Student: The target is HypA from Lentisphaerota, a hydrogenase maturation factor, or possibly one domain of it. The modelled site spans a helix and a neighbouring strand, and the binder is a nanobody, numbered sequentially along its chain.

Target sequence: MHELALATSLVEQITAVMKYERASKLHSVRISIGRFSGVEKVALKFAFPMAAERTPAAGAKLIVEITDMKLKCRACGKETIAEIPLAKCGKCDSLDVEVVCGRELIIKSMEIE

Starting nanobody: QVQLVETGGGLVQAGGSLRLSCATSGFIFNILVIGWYRQAPGKERELVASIILGSTTNYADSVKGRFTISRDNAKNTISLEMNSLKPDDTAVYYCNILIFKGGVTDNWGQGTQVTVSS

A model of the two together, with the target as the first chain:
Amino acid sequence: MHELALATSLVEQITAVMKYERASKLHSVRISIGRFSGVEKVALKFAFPMAAERTPAAGAKLIVEITDMKLKCRACGKETIAEIPLAKCGKCDSLDVEVVCGRELIIKSMEIE
Amino acid sequence: QVQLVETGGGLVQAGGSLRLSCATSGFIFNILVIGWYRQAPGKERELVASIILGSTTNYADSVKGRFTISRDNAKNTISLEMNSLKPDDTAVYYCNILIFKGGVTDNWGQGTQVTVSS
Repeated sequence: MHELALATSLVEQITAVMKYERASKLHSVRISIGRFSGVEKVALKFAFPMAAERTPAAGAKLIVEITDMKLKCRACGKETIAEIPLAKCGKCDSLDVEVVCGRELIIKSMEIE
Repeated sequence: QVQLVETGGGLVQAGGSLRLSCATSGFIFNILVIGWYRQAPGKERELVASIILGSTTNYADSVKGRFTISRDNAKNTISLEMNSLKPDDTAVYYCNILIFKGGVTDNWGQGTQVTVSS
């Protein structure tokens, strides 16, 4: 599913947070997406207003940051930044690695009223 | 579902301190809201403290300056440090998280009793 499905999921998360905060208006939201996530930043920025229409998030500015994929090797214990879309240790070439961050879409902050 | 386990409750004299901990049974994913709630006998459950999006903290007016909420991401624990305790703080304290995992879900622990004697 494309960036519209991601934008819809993002609005669901935003709305849930706004409900907890008892916020009536969202001015902006900052998110991070993984460099190798396959998510197209420009397409997401176009899809977001459509998904947010008729919700409390309507009219909000979407700010998108790109995050590197960080790996921790279970074989050698080193942390490395993935340079290709492959979860492989940059030091010892082991495939036995954990993706520590930079794989998922994460809401970093929201400016609310 | 995520399992939440509270520990650290008990009996303490007025003016004393307690530290509550809440451990998750497994995953840390998109945690949107972390909260501590309390419910005294005959009263409604009320928000005590919360962390929003890992950074913004909120406190009930009745506990500001006395209670501190925190999260240790490395240990997957949520803590509530309670100082200058009063008898009015007597309640069952519940850990709560709002997470996104295939949808938004609201998760609660079973609670831990805090009793403050005068």

Tutor: All structures and effects on binding here are computed, and none has been tested experimentally. Each round is compared with the working design, the best so far.

Student: What does V33T do in CDR1?

Tutor: It gives a large predicted loss. The binder's Val33 rests against target Tyr20, and with threonine no reliable complex emerges. The side chains are similar in size, so the hydroxyl probably suits this nonpolar contact poorly.

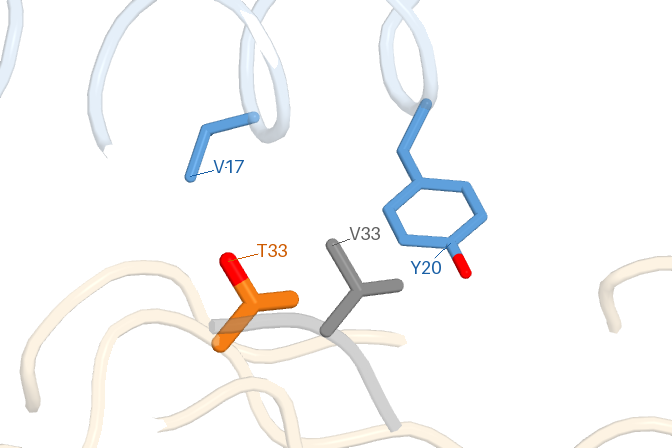
V33T beside target Val17 and Tyr20, with the old side chain gray, the new one orange and target residues blue. Here and below, any dashes link polar atoms that lie close in one sampled model; a bond that most other predictions lack is treated as absent in the text.

Student: And I52N/N58R/V104N?

Tutor: The predicted loss is large. In CDR2, Ile52 packed against target Glu21 and Asn58 hydrogen-bonded to it, while CDR3's Val104 lay on target Glu12 and Ala16. The variant's placement is too uncertain to blame any one substitution.

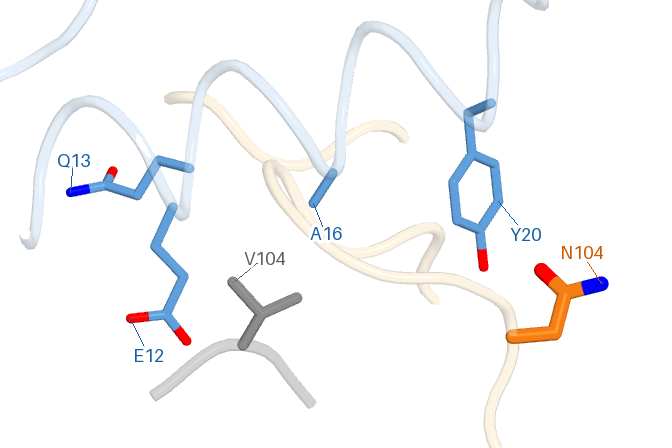
V104N laid onto the earlier design's pose, with target Glu12, Gln13, Ala16 and Tyr20.

Student: What about F29S/T56Q?

Tutor: That brings a predicted gain and becomes the working design. CDR1's Ser29 gives up a faint contact with target Glu104. In CDR2, Thr56 had no stable partner, but Gln56 packs against target Ser109 and hydrogen-bonds to the Met110 backbone. The longer amide plausibly helps by reaching the strand, though the substitutions are not separated. The binder's Ser50 also gains a hydrogen bond to target Glu21, while its Val104 loses a backbone bond to target Glu12.

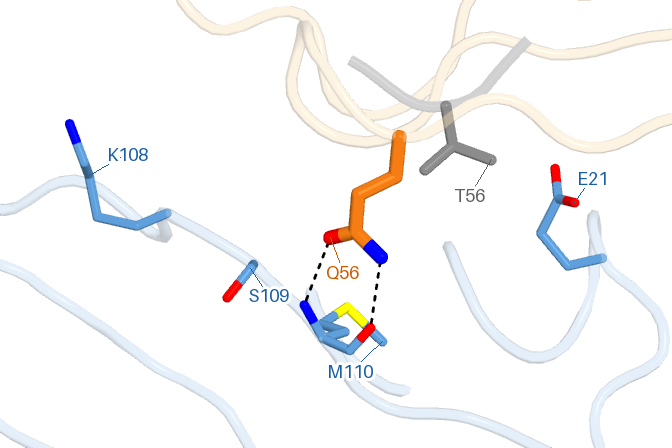
T56Q with target Glu21, Lys108, Ser109 and Met110.

Student: How does I34M/S55T/D106E fare?

Tutor: It is a predicted gain, and all three are carried forward. The binder's Met34 and Glu106 now graze target Tyr20, and Thr55 brushes target Lys108 as serine did. Such faint contacts do not explain the improvement.

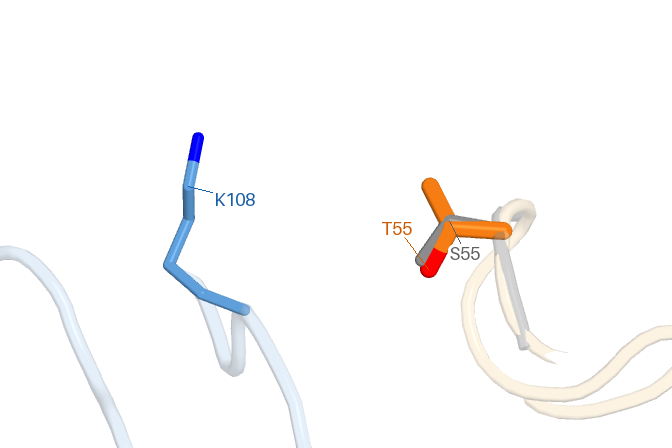
S55T beside target Lys108.

Student: What happens with I52R/Q56P?

Tutor: The result is a predicted loss. The binder's Arg52 forms a salt bridge with target Glu21 and adds packing on Val17 and Ile112. However, Pro56 drops glutamine's strand contacts, and the binder's Leu53 leaves target Ile107 and Ser109. The salt bridge may not repay that weaker hold on the strand.

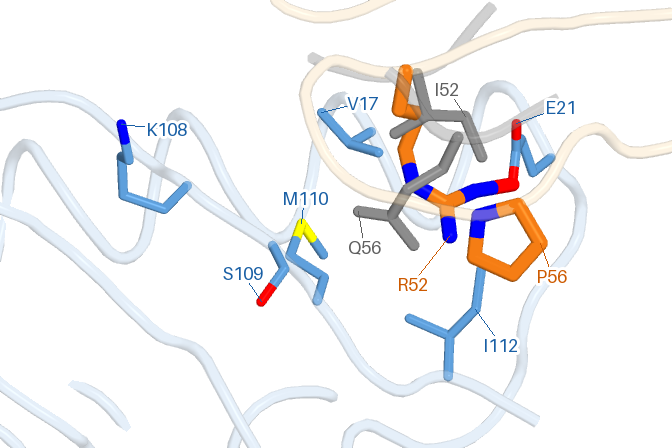
I52R/Q56P with target Val17, Glu21, Lys108, Ser109, Met110 and Ile112.

Student: And M34I/Q56R?

Tutor: This pair also yields a predicted loss. Restoring the binder's Ile34 removes a light touch on target Tyr20. Arg56 trades the strand for a salt bridge with target Glu21, which loses its hydrogen bond from the binder's Ser50. New hydrogen bonds elsewhere apparently fail to compensate.

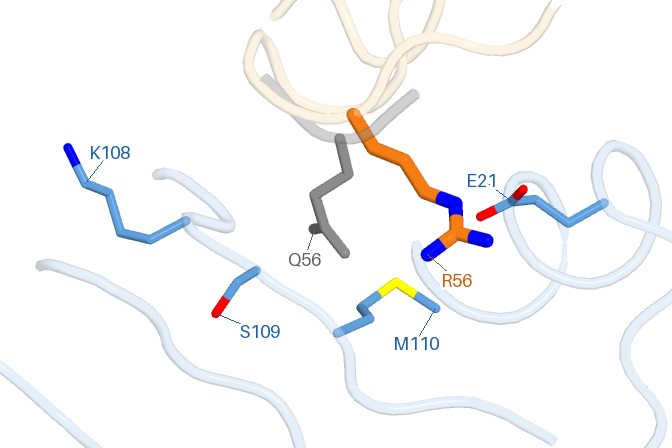
Q56R with target Glu21, Lys108, Ser109 and Met110.

Student: What does V104S do?

Tutor: The prediction is essentially unchanged, so valine stays. The binder's Val104 packed on target Glu12 and Ala16, whereas serine only skims Ala16. Nearby, the binder's Phe100 picks up the Glu12 contact, perhaps making up the difference.

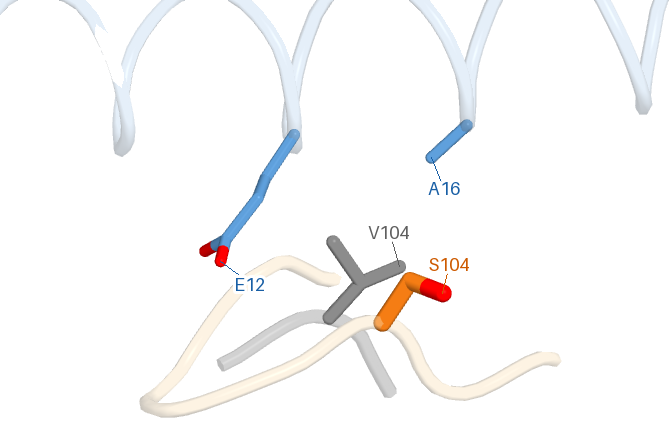
V104S with target Glu12 and Ala16.

Student: How about S50D/N96T/F100Y?

Tutor: There is no clear predicted gain or loss, and the working design stands. The binder's Tyr100 keeps phenylalanine's packing on target Gln13 and adds hydrogen bonds to Ser9 and Glu12. Position 50 switches its hydrogen bond from target Glu21 to Tyr20, while position 96 loses its bond and packing with Tyr20. These changes may cancel.

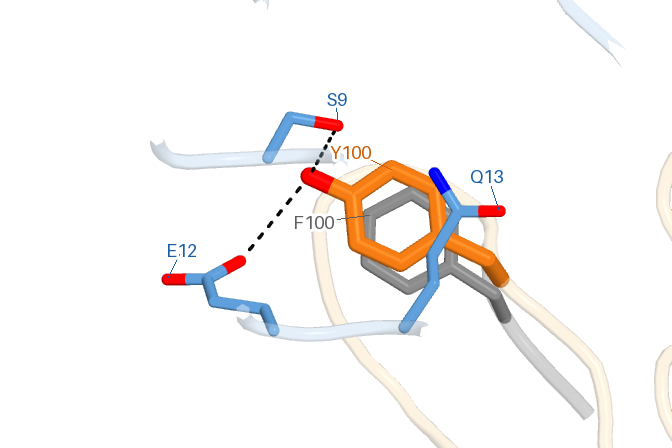
F100Y with target Ser9, Glu12 and Gln13.

Student: And Q56D?

Tutor: A large predicted loss follows. The binder's Asp56 holds neither target Ser109 nor the Met110 backbone. Aspartate is shorter, lacks glutamine's hydrogen-bond donor and brings negative charge near target Glu21, any of which could hurt.

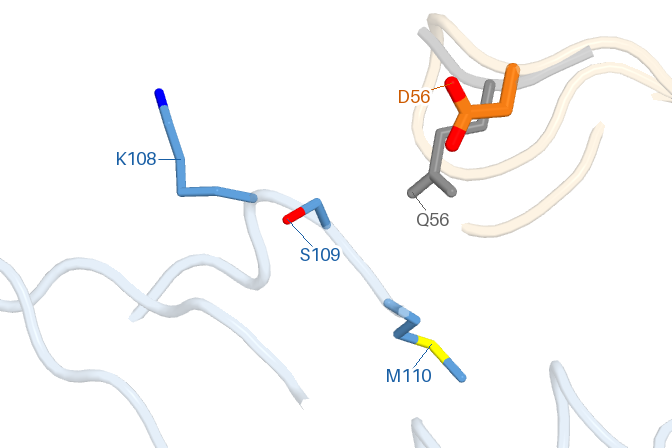
Q56D with target Lys108, Ser109 and Met110.

Student: What about G103S in CDR3?

Tutor: It makes little predicted difference and is not kept. Glycine and serine both just brush target Glu12, suggesting that this position is peripheral.

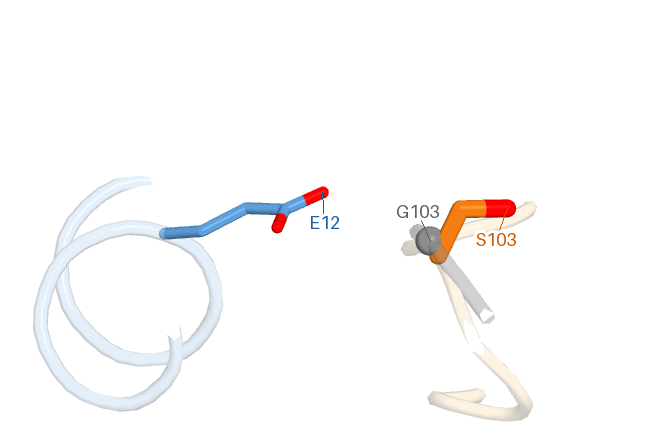
G103S beside target Glu12.

Student: What does N96T do alone?

Tutor: It produces a predicted gain and joins the working design. Like asparagine, CDR3's Thr96 packs against target Tyr20 and hydrogen-bonds to it, and framework Tyr37 now bonds to that residue's backbone. The compact, branched threonine may seat the ring better. This suggests that S50D, F100Y or both offset its benefit earlier.

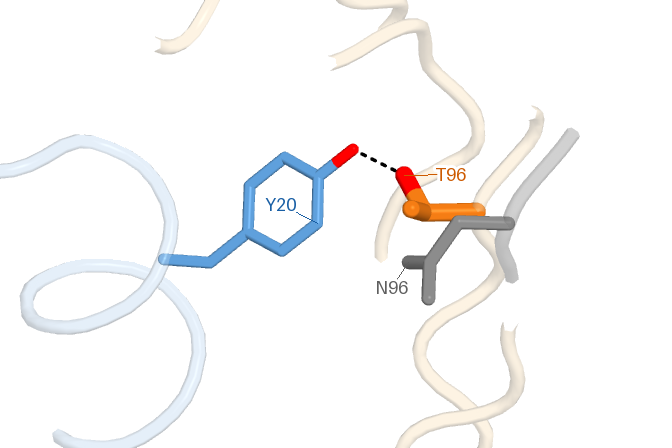
N96T beside target Tyr20.

Student: And Q56N/T96N?

Tutor: Together they cause a large predicted loss. The binder's Asn56 retains an amide but loses the strand contacts, probably because it is a carbon shorter. Its Asn96 now hardly meets target Tyr20, and framework Leu47 loses its packing there. Both halves of the site appear to suffer.

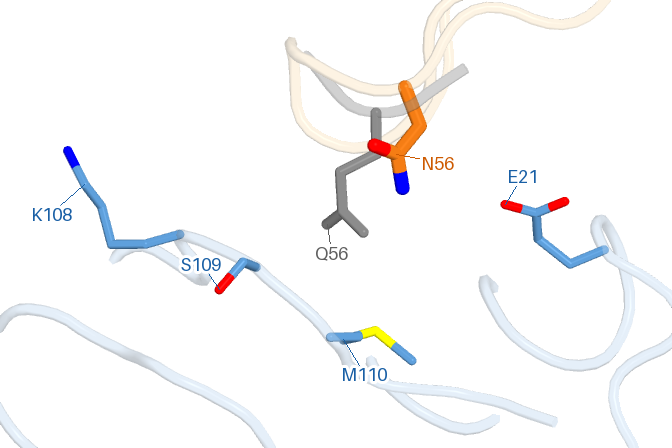
Q56N with target Glu21, Lys108, Ser109 and Met110.

Student: How does V33I compare?

Tutor: It comes out as a predicted loss. The binder's Ile33 keeps valine's packing on target Val17 and Tyr20 and also reaches Glu21. The added contact does not explain the loss, though the extra carbon may crowd a snug fit.

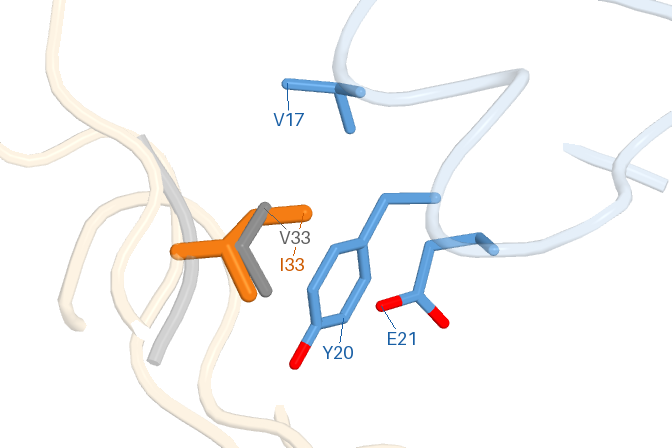
V33I with target Val17, Tyr20 and Glu21.

Student: What about S50L/L53I?

Tutor: The predicted loss is large, with no dependable binding arrangement. Leucine cannot make the hydrogen bond from the binder's Ser50 to target Glu21. Isoleucine branches closer to the backbone than Leu53 and may fit target Ile107, Ser109 and Met110 poorly. Either could be responsible.

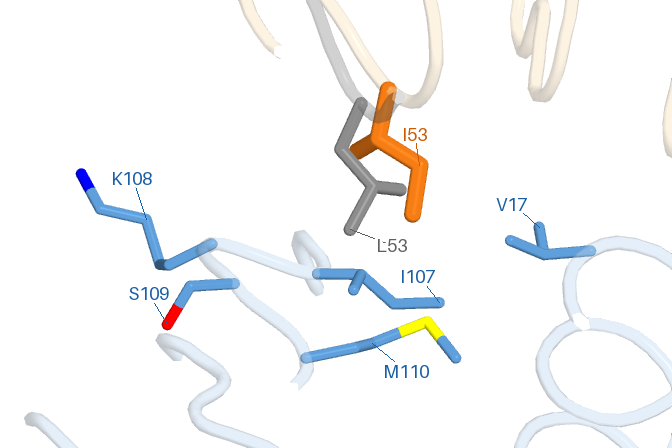
L53I with target Val17, Ile107, Lys108, Ser109 and Met110.

Student: And L32M/I52V/Q56F?

Tutor: That gives a large predicted loss. The binder's Met32 still packs on target Gln13 and Val17, and its Val52 on Glu21. Phe56 cannot hydrogen-bond through its side chain and loses the strand, making it the likeliest cause, although it is not isolated.

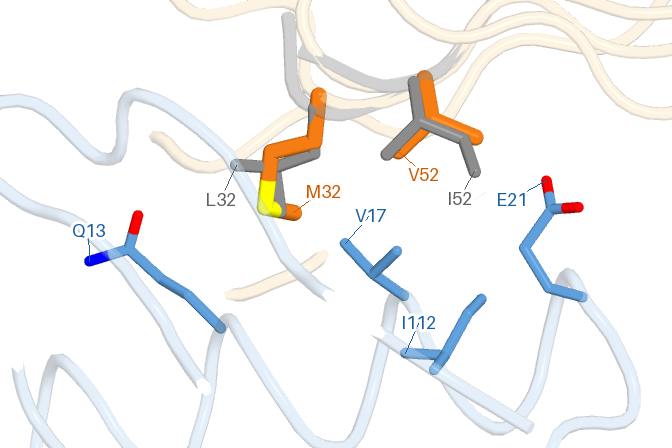
L32M/I52V with target Gln13, Val17, Glu21 and Ile112.

Student: What does L53N do?

Tutor: It leads to a predicted loss. The binder's Asn53 still meets target Ile107 and adds Lys108, but leaves Ser109 and Met110. A polar amide probably covers this partly hydrophobic surface less well than leucine.

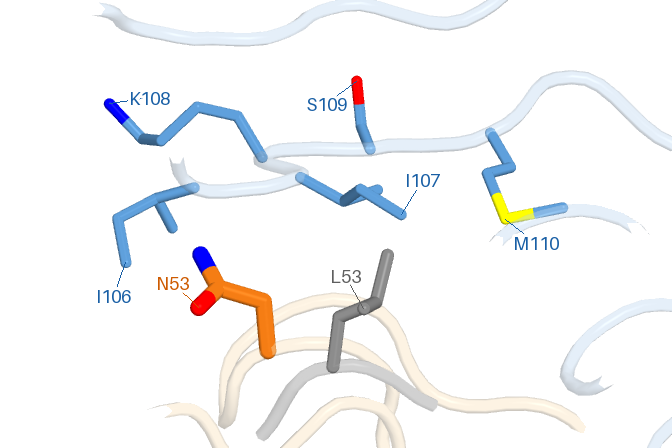
L53N with target Ile106, Ile107, Lys108, Ser109 and Met110.

Student: Which design is best overall?

Tutor: The one carrying F29S/I34M/S55T/T56Q/N96T/D106E. It shows a large predicted gain over the start, with a confidently modelled interface.

Final nanobody: QVQLVETGGGLVQAGGSLRLSCATSGFISNILVMGWYRQAPGKERELVASIILGTQTNYADSVKGRFTISRDNAKNTISLEMNSLKPDDTAVYYCTILIFKGGVTENWGQGTQVTVSS

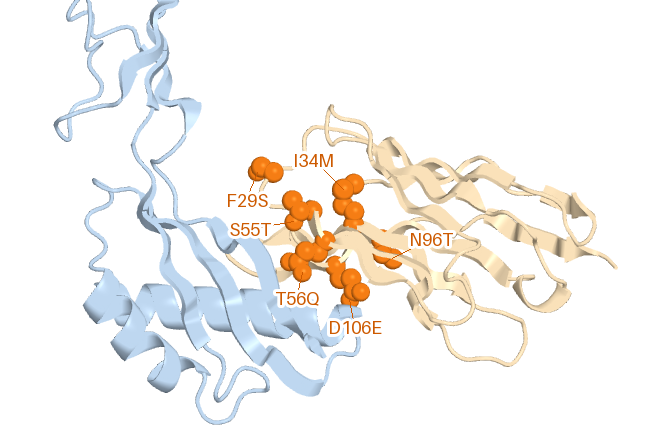
The whole final complex, with the target pale blue, the binder pale orange and side chains that differ from the start as orange spheres.

Student: So what does this target want from a binder?

Tutor: The predictions favor holding the helix and strand together. On the helix, nonpolar Leu32, Val33, Leu98 and Phe100 of the binder cover target Gln13, Ala16, Val17 and Tyr20, with valine preferred at 33. Target Tyr20 also takes packing and hydrogen bonds from the binder's Thr96 and Tyr37. Target Glu21 accepts hydrogen bonds from the neutral Ser50 and Asn58, with Leu47 and Ile52 packed alongside. On the strand, the binder does best with hydrophobic Leu53 and with Gln56, a neutral amide long enough to reach the target's Met110 backbone.

Binder positions 103 and 104 tolerate serine. The predictions argue against added polarity or bulk at 33, asparagine at 53, aspartate at 56, and giving up strand contacts for a salt bridge to target Glu21.